# Side-chain substitutions in a nanobody against a DUF465 protein

The target is a DUF465 domain-containing protein from Hyphomonas.

Target sequence: MPPSFQVLIGEFPEAFERILELESVDPDFARLAREYDSINAALQLFETSIDPMPASHQMDLRRRKTYLKHKISTRLAA

Starting nanobody, numbered sequentially along the chain: QVQLQESGGGLVQAGGSLRLSCAASGSTSNIYMVGWYRQAPGKLRELVAAIYTGGLTYYADSVKGRFTISRDNAKNTVYLQMNSLKAEDTAVYYCNARTQRGGGNYSYWGQGTQVTVSS

The predicted pose of the binder on its target:
């Protein structure tokens, strides 16, 4: 399993095969999944406090995460 | 495995403009974020602006409306357009790139470029 999708698969475990299929055949879904991973990487890195994140920046990242999760969930239900 | 080269710093009068460039080379395809940080003498380094792969941007309150971050993917270069410069913008500006590859999350820094705003 590619490490780059571990967070997404953990949040939608029942959709594992659907995630892999869409990533391979739908460039728009692949783009959404990549951005979701990147946002989670940024939040995880900043949460370790090595590079403290301004509260407004963290809020922006969390808002973007919620938006992306919704878009991904909608694509998986289709 | 990412090298960053900043350029575009210099001396400018208050109210003037500068454009900083951060050119990336090496294994650049996994860059998910590029940020501009600045550090003035006696102060902590602070994040000024950032741009993410999906287009999300961030600006510190002190620079909103005056600074614009942008990206040219064909040149692997991120720009910071700094308008309406003030004396308090005087600092060394550093480019930071973050990559996610395999199981790793990596951070790379440039050497910095000096911006000096005279009153």
């Amino acid at each position: 399993m590619p490490p780059s999708f571990q967070v997404l698969i953990g949040e939608f475990p029942e959709a594992f095969e659907r995630i892999l299929e869409l990533e391979s055949v739908d460039p728009d879904f692949a783009r959404l999944a990549r951005e979701y991973d990147s946002i989670n990487a940024a939040l995880q890195l900043f949460e370790t406090s090595i590079d403290p994140m301004p509260a407004s920046h963290q809020m922006d990242l969390r808002r973007r995460k919620t938006y992306l999760k919704h878009k991904i969930s909608t694509r998986l239900a289709a | 495995q990412v090298q960053l080269q900043e350029s575009g710093g210099g001396l400018v009068q208050a109210g003037g403009s500068l454009r900083l460039s951060c050119a990336a080379s090496g294994s650049t395809s996994n860059i998910y974020m590029v940020g501009w940080y600045r550090q003035a003498p006696g102060k902590l380094r602070e994040l000024v602006a950032a741009i993410y792969t999906g287009g999300l941007t961030y600006y510190a309150d002190s620079v909103k409306g005056r600074f614009t971050i942008s990206r040219d993917n064909a040149k692997n270069t991120v720009y910071l357009q700094m308008n309406s410069l003030k004396a308090e913008d005087t600092a060394v500006y550093y480019c930071n790139a973050r990559t996610q590859r395999g199981g790793g999350n990596y951070s790379y820094w440039g050497q910095g470029t000096q911006v000096t705003v005279s009153s």

Every structure and binding outcome here comes from prediction, and none has been measured.

## 1. Mutant Y32F

With Y32F, the binder is predicted to hold the target more loosely than the starting design, which serves as the first reference. In CDR1, Y32 rests against target residues S38, A41 and A42. Phenylalanine keeps the ring and drops only the hydroxyl, yet the mutant cannot be placed reliably on the target. The hydroxyl may matter, although no specific hydrogen bond explains why.

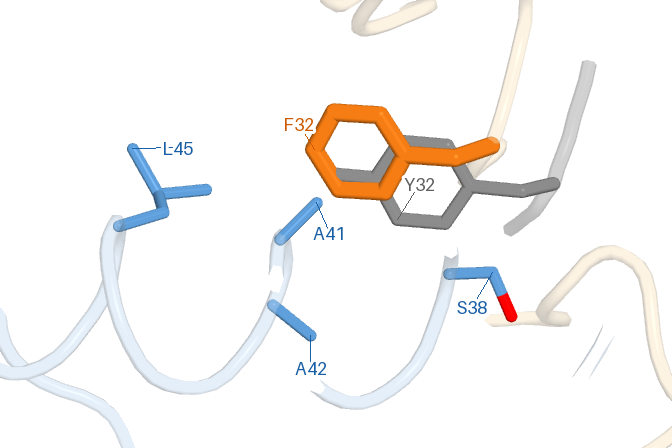
Y32F, with the old side chain in gray, the new one in orange, and target residues S38, A41, A42 and L45 in blue. The close-ups each come from a single predicted structure, whose polar contacts are dashed; only those that persist from model to model count as bonds in the text.

## 2. Mutant Q100R

Incorporating Q100R is predicted to boost affinity. In CDR3, Q100 only grazes the target's D37, S38 and A41. The longer, positively charged arginine packs against target P3, D37 and A41 and forms a salt bridge with D37. This charge pairing probably outweighs the contacts that binder Y32 loses with target A41 and A42. The mutant becomes the reference.

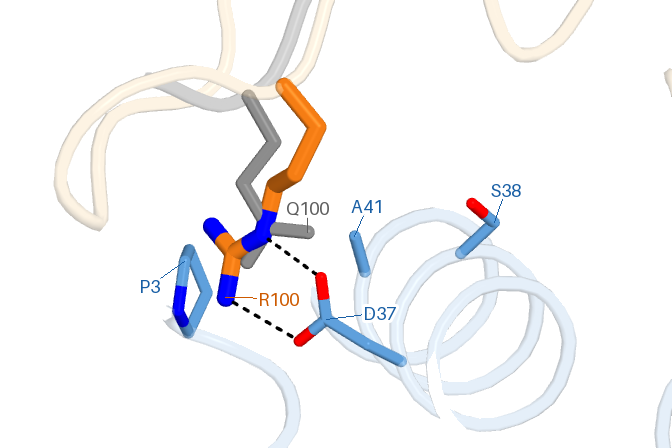
Q100R beside target residues P3, D37, S38 and A41.

## 3. Mutant Y52E

Per the model, binding after Y52E moves sharply downward relative to the reference. Y52 in CDR2 lies against target A42, H57 and L61 and hydrogen-bonds to H57. With glutamate, no dependable binding arrangement emerges. A likely reason is that the substitution removes a broad ring and brings a charge to a largely nonpolar patch. Y52 stays.

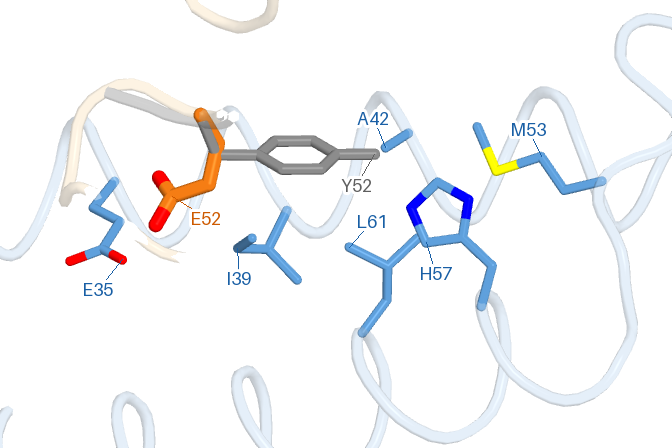
Y52E laid onto the reference pose, near target residues I39, A42, H57 and L61.

## 4. Mutant N105V

As for N105V, this mutant is predicted to bind far more loosely. N105 in CDR3 hydrogen-bonds to the backbone of target A41. Valine is similar in size, but its side chain cannot make such a bond, and the mutant finds no convincing pose. The polar amide appears to help anchor the loop, and it is retained.

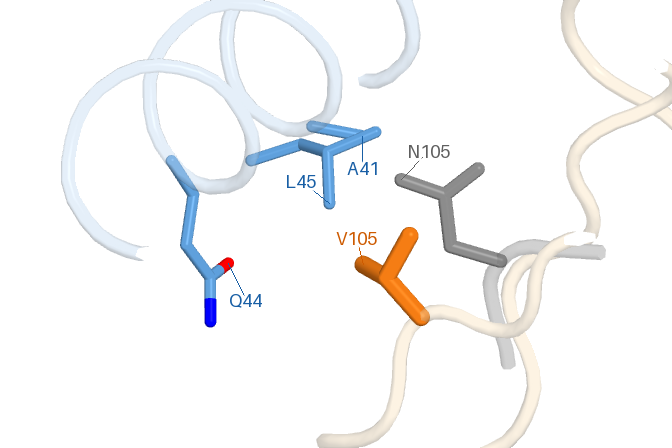
N105V beside target residues A41, Q44 and L45.

## 5. Mutant Y58I with R98N

Incorporating Y58I and R98N together is expected to reduce affinity greatly. In CDR2, Y58 contacts target P54 and H57, whereas isoleucine contacts H57, D60 and L61. In CDR3, R98 packs against target L45, which the shorter asparagine scarcely reaches.

Elsewhere, binder Y32 and L47 gain contacts with target A41 and H57 respectively, while binder R100 loses target P3. Weaker packing at the target's P54 or L45 could explain the decline, but the two substitutions cannot be judged separately. Neither is kept.

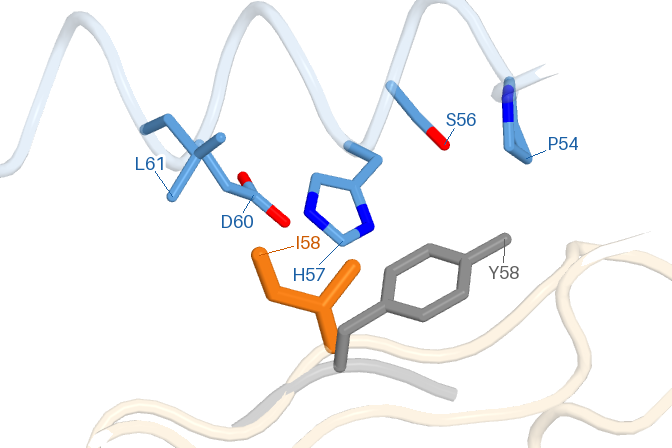
Y58I among target residues P54, S56, H57, D60 and L61.

## 6. Mutant T53V

Modelled binding after T53V moves upward relative to the reference. T53 in CDR2 has no lasting contact with the target. Valine replaces its hydroxyl with a methyl group and packs against target R34, whose long side chain offers nonpolar surface as well as charge.

The backbone of binder I31 also gains a hydrogen bond to that arginine, and binder Y32 recovers target A41, suggesting that CDR1 settles more closely too. The reference now carries Q100R and T53V.

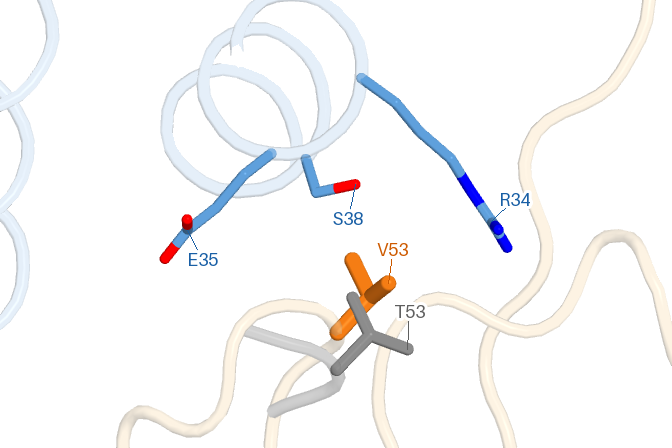
T53V beside target residues R34, E35 and S38.

## 7. Mutant Y32M

With Y32M, the binder is predicted to attach more loosely. Tyrosine contacts target S38 and A41, but methionine lies against target L45 in a shifted pose. Binder M33, L47 and Y52 pick up target F46, P54 and L45 respectively. Meanwhile, binder S29 and I31 lose their backbone hydrogen bonds to target R34, and Y52 stops packing against target H57. The new contacts apparently do not repay those given up, and Y32 remains.

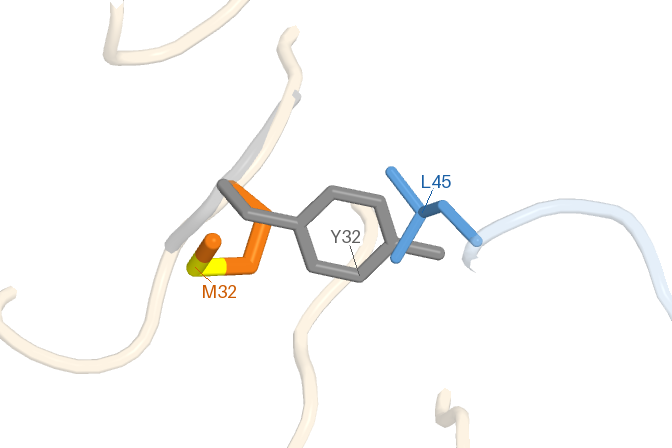
Y32M near target L45, with the old binder laid onto the new pose.

## 8. Mutant L56A with Y58L

Incorporating L56A and Y58L is predicted to reduce affinity severely. In the reference, binder L56 leans on target R64, and binder Y58 on target P54 and H57. Both replacements are smaller, and the mutant has no well-defined placement. Lost CDR2 packing is a plausible cause, though the share due to each substitution is unknown. The reference is unchanged.

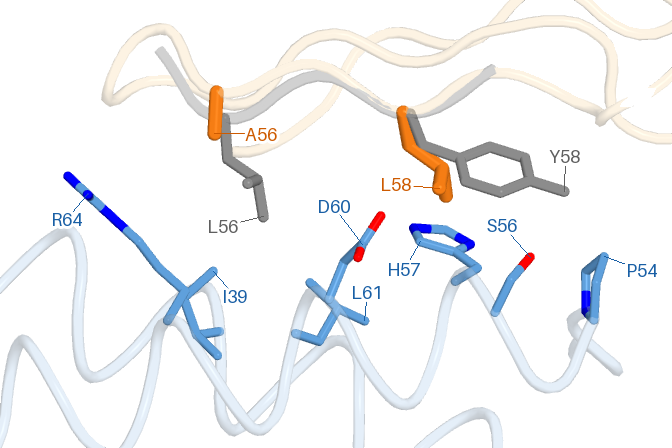
L56A and Y58L laid onto the reference pose, near target residues P54, H57, D60, L61 and R64.

## 9. Mutant L56F

Per the model, binding after L56F moves downward from the reference. Leucine contacts target R64, while phenylalanine reaches D60 and L61 as well. Binder Y58 also gains packing and a hydrogen bond with target S56. These additions do not explain the decline, and they show that a longer set of contacts need not mean a better design. Leucine is kept.

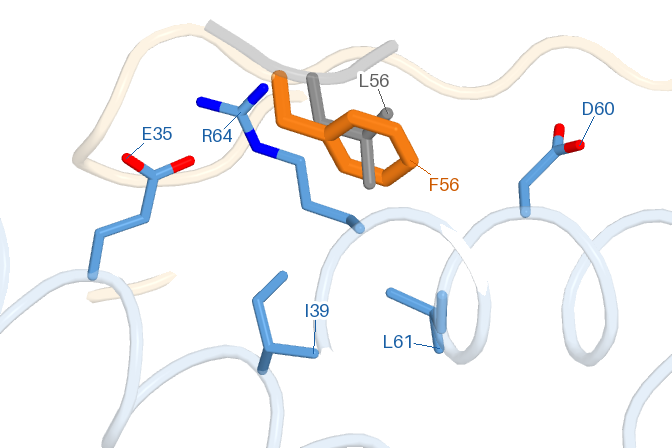
L56F beside target residues D60, L61 and R64.

## 10. Mutant G102A with G103A

As for G102A with G103A, the computed result is looser binding. Both CDR3 glycines only brush target P3; afterward, A102 still does so and A103 makes no persistent contact. Farther away, binder Y32 loses target A41, and binder R98 loses the salt bridge it makes with target D51 in the reference. Glycine permits backbone shapes that alanine disfavors, so the pair may alter how the loop sits. Both glycines stay.

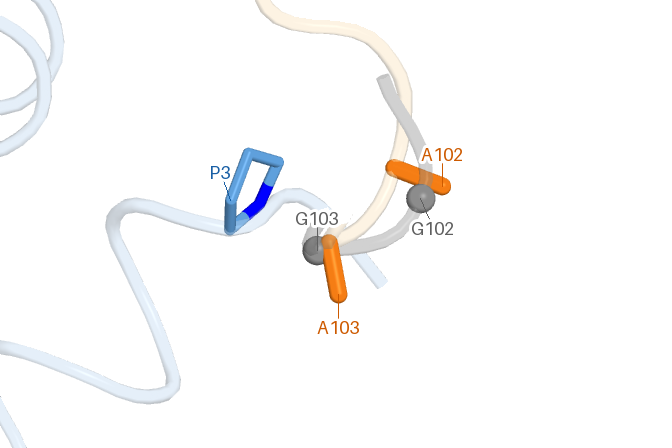
G102A and G103A near target residue P3.

## 11. Mutant G54I

Incorporating G54I is expected to reduce affinity sharply. G54 in CDR2 makes only glancing contact with target E35 and R64. Isoleucine packs against both and against target I39, and binder Y32 gains target A42. However, binder S29 and I31 lose their backbone hydrogen bonds to target R34, and binder L56 loses target R64. The branched side chain seems to make room for itself at the expense of existing contacts, and it is not adopted.

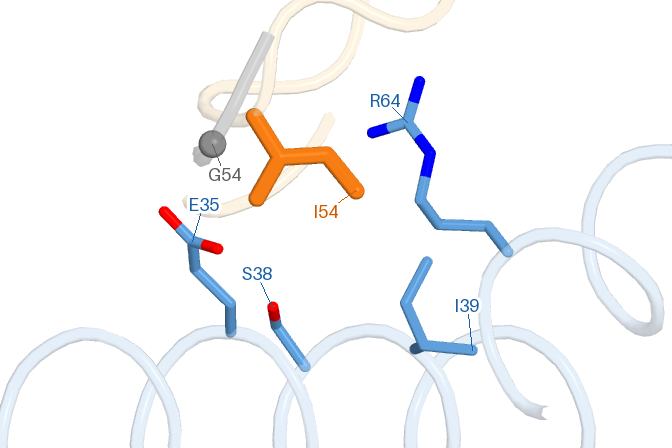
G54I among target residues E35, S38, I39 and R64.

## 12. Mutant G54S

Relative to the reference, modelled binding after G54S moves downward. Serine packs against target E35, and binder Y32 and N105 gain packing with target A42 and A41 respectively. Yet both CDR1 hydrogen bonds to target R34 disappear again, as does the contact between binder L56 and target R64. Even a small side chain brings these losses, suggesting that the position needs glycine's minimal size or backbone freedom. G54 stays.

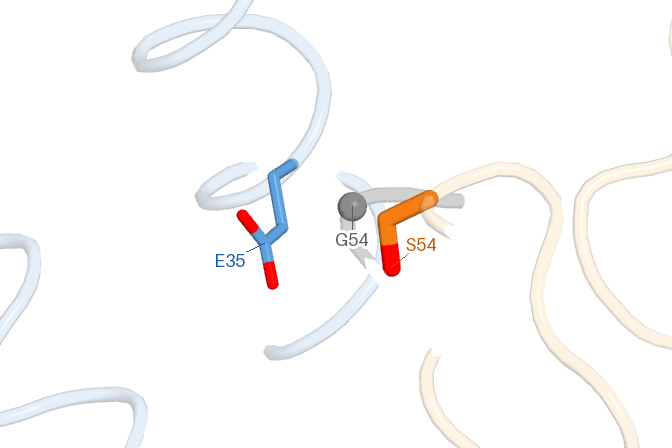
G54S beside target residue E35.

## 13. Mutant G54M

With G54M, the binder is predicted to grip the target more loosely. Methionine reaches target R31 and E35, and binder Y32 and N105 make the same gains as with serine. Binder I31 loses its hydrogen bond to target R34, and binder L56 again parts from target R64. A flexible chain may be easier to accommodate than branched isoleucine, but the reference keeps glycine.

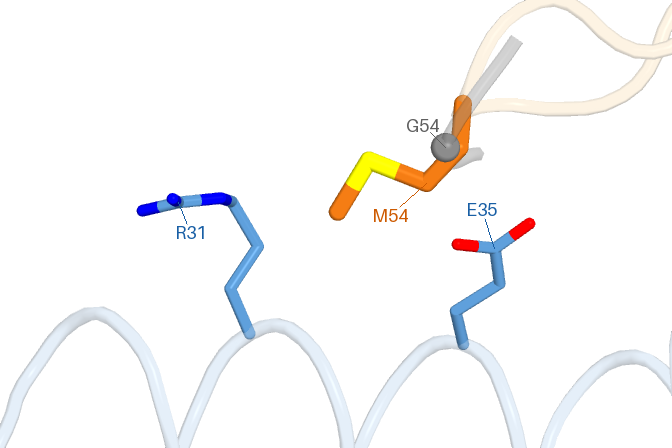
G54M beside target residues R31 and E35.

## 14. Mutant S29F with R98L

Incorporating S29F and R98L is predicted to boost affinity. Binder position 29 keeps its hydrogen bond to target R34, which uses the backbone and so does not require serine. At binder position 98, leucine gives up arginine's salt bridge with target D51 and packs against target L45, a good nonpolar match.

The binder's framework residue R45 now pairs with target D51, and binder Y32 gains target A42. The benefit may come from adding hydrophobic packing while the aspartate still has a partner, but neither substitution is tested alone. Both enter the reference.

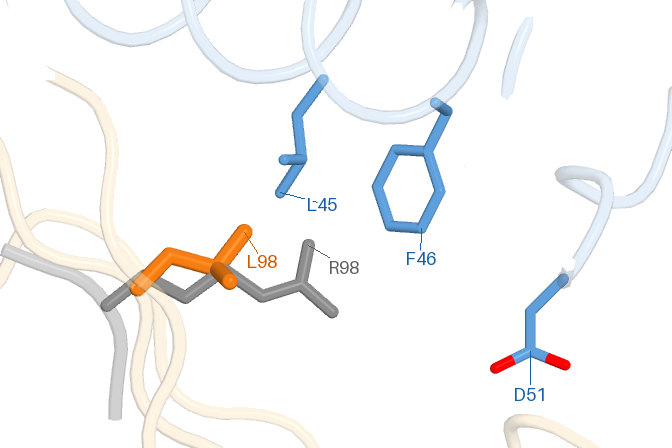
R98L near target residues L45, F46 and D51.

## 15. Mutant L56F, revisited

Per the model, binding after L56F moves downward from the updated reference too. Phenylalanine again extends leucine's contact with target R64 to D60 and L61. This time binder Y52 gains target I39, while binder Y58 loses target P54. The side effects differ between the two backgrounds, so they offer no common explanation; the ring may simply fit less comfortably. L56 is retained.

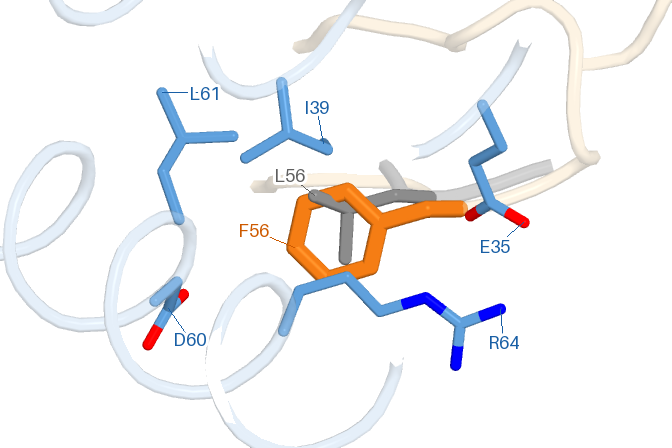
L56F among target residues E35, I39, D60, L61 and R64.

## 16. Mutant Y32M, revisited

As for Y32M on this reference, predicted binding is again looser. Tyrosine spans target S38, A41 and A42, whereas methionine keeps only S38. Binder L98 gains target A42, but binder I31 loses its hydrogen bond to target R34. Since phenylalanine also falls short, the ring and hydroxyl together seem to suit this stretch of small helical residues. Y32 stays.

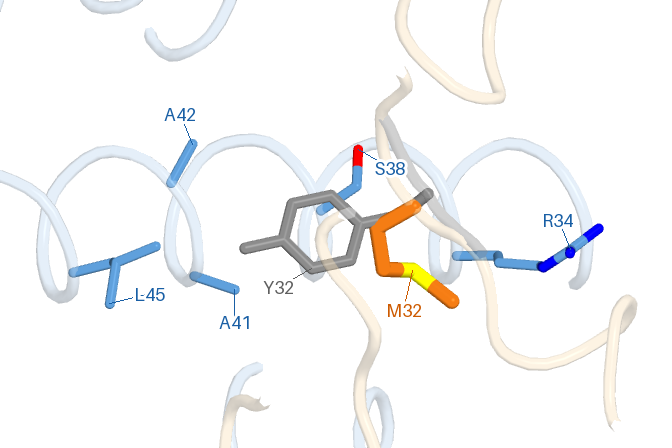
Y32M beside target residues R34, S38, A41, A42 and L45.

## 17. Mutant G54R

Incorporating G54R is expected to reduce affinity greatly. Glycine sits near target E35, a possible partner for arginine, but also near the like-charged target R64. The mutant yields no trustworthy pose, so its contacts cannot be read. The result fits the inference that this position tolerates side chains poorly, and glycine remains.

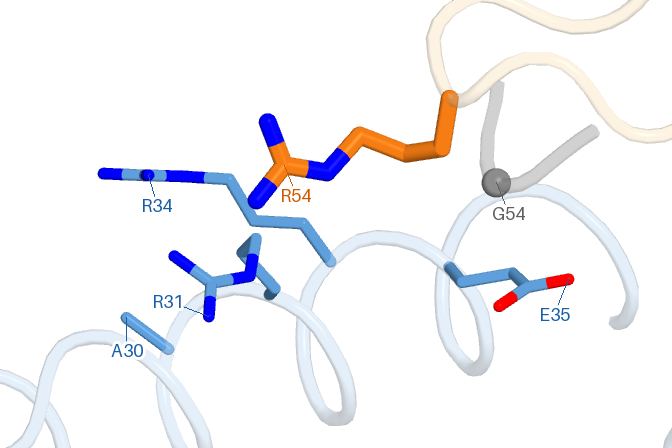
G54R near target residues A30, R31, R34 and E35.

## 18. Mutant I31L with Y58E

Computed binding after I31L and Y58E moves far below that of the reference. Binder I31 normally hydrogen-bonds through its backbone to target R34, while binder Y58 covers target P54, S56 and H57. The mutant's position on the target is unresolved. Exchanging a ring for a negative charge near target D60 could be costly, although I31L may also contribute. Neither is carried forward.

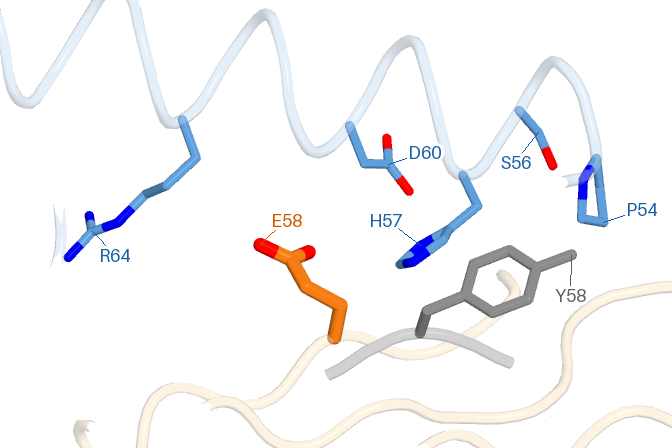
Y58E among target residues P54, S56, H57, D60 and R64.

## The resulting design and what the target favors

The best design carries S29F, T53V, R98L and Q100R. It is predicted to bind far better than the starting nanobody, with moderate confidence in the modelled interface.

Final sequence: QVQLQESGGGLVQAGGSLRLSCAASGSTFNIYMVGWYRQAPGKLRELVAAIYVGGLTYYADSVKGRFTISRDNAKNTVYLQMNSLKAEDTAVYYCNALTRRGGGNYSYWGQGTQVTVSS

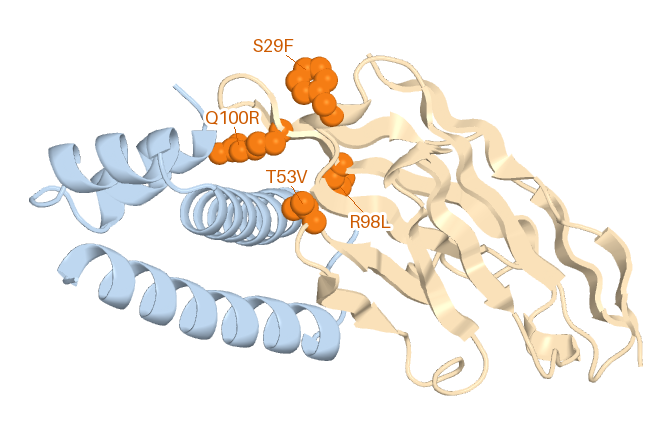
The whole final complex, with the target in pale blue, the binder in pale orange and the substituted side chains as orange spheres.

The predictions favor binder tyrosines against this mostly helical site: Y32 over target S38, A41 and A42, and Y52 against target A42, H57 and L61. Binder Y58 probably belongs with them, although it is only ever changed alongside another residue. Modest aliphatic side chains supply further packing, with binder V53 on target R34, L56 on target R64 and, as introduced together with F29, L98 on target L45.

The favored polar contacts are salt bridges from binder R100 to target D37 and from binder R45 to target D51, a hydrogen bond from binder N105 to the backbone of target A41, and backbone hydrogen bonds from binder positions 29 and 31 to target R34.

On the binder, the predictions disfavor every tested replacement of G54, phenylalanine or methionine at 32, glutamate at 52, phenylalanine at 56 and valine at 105. They also argue against shrinking L56 and Y58 together or changing both G102 and G103 to alanine. Extra contacts are a poor trade when they cost CDR1 its hydrogen bonds to target R34.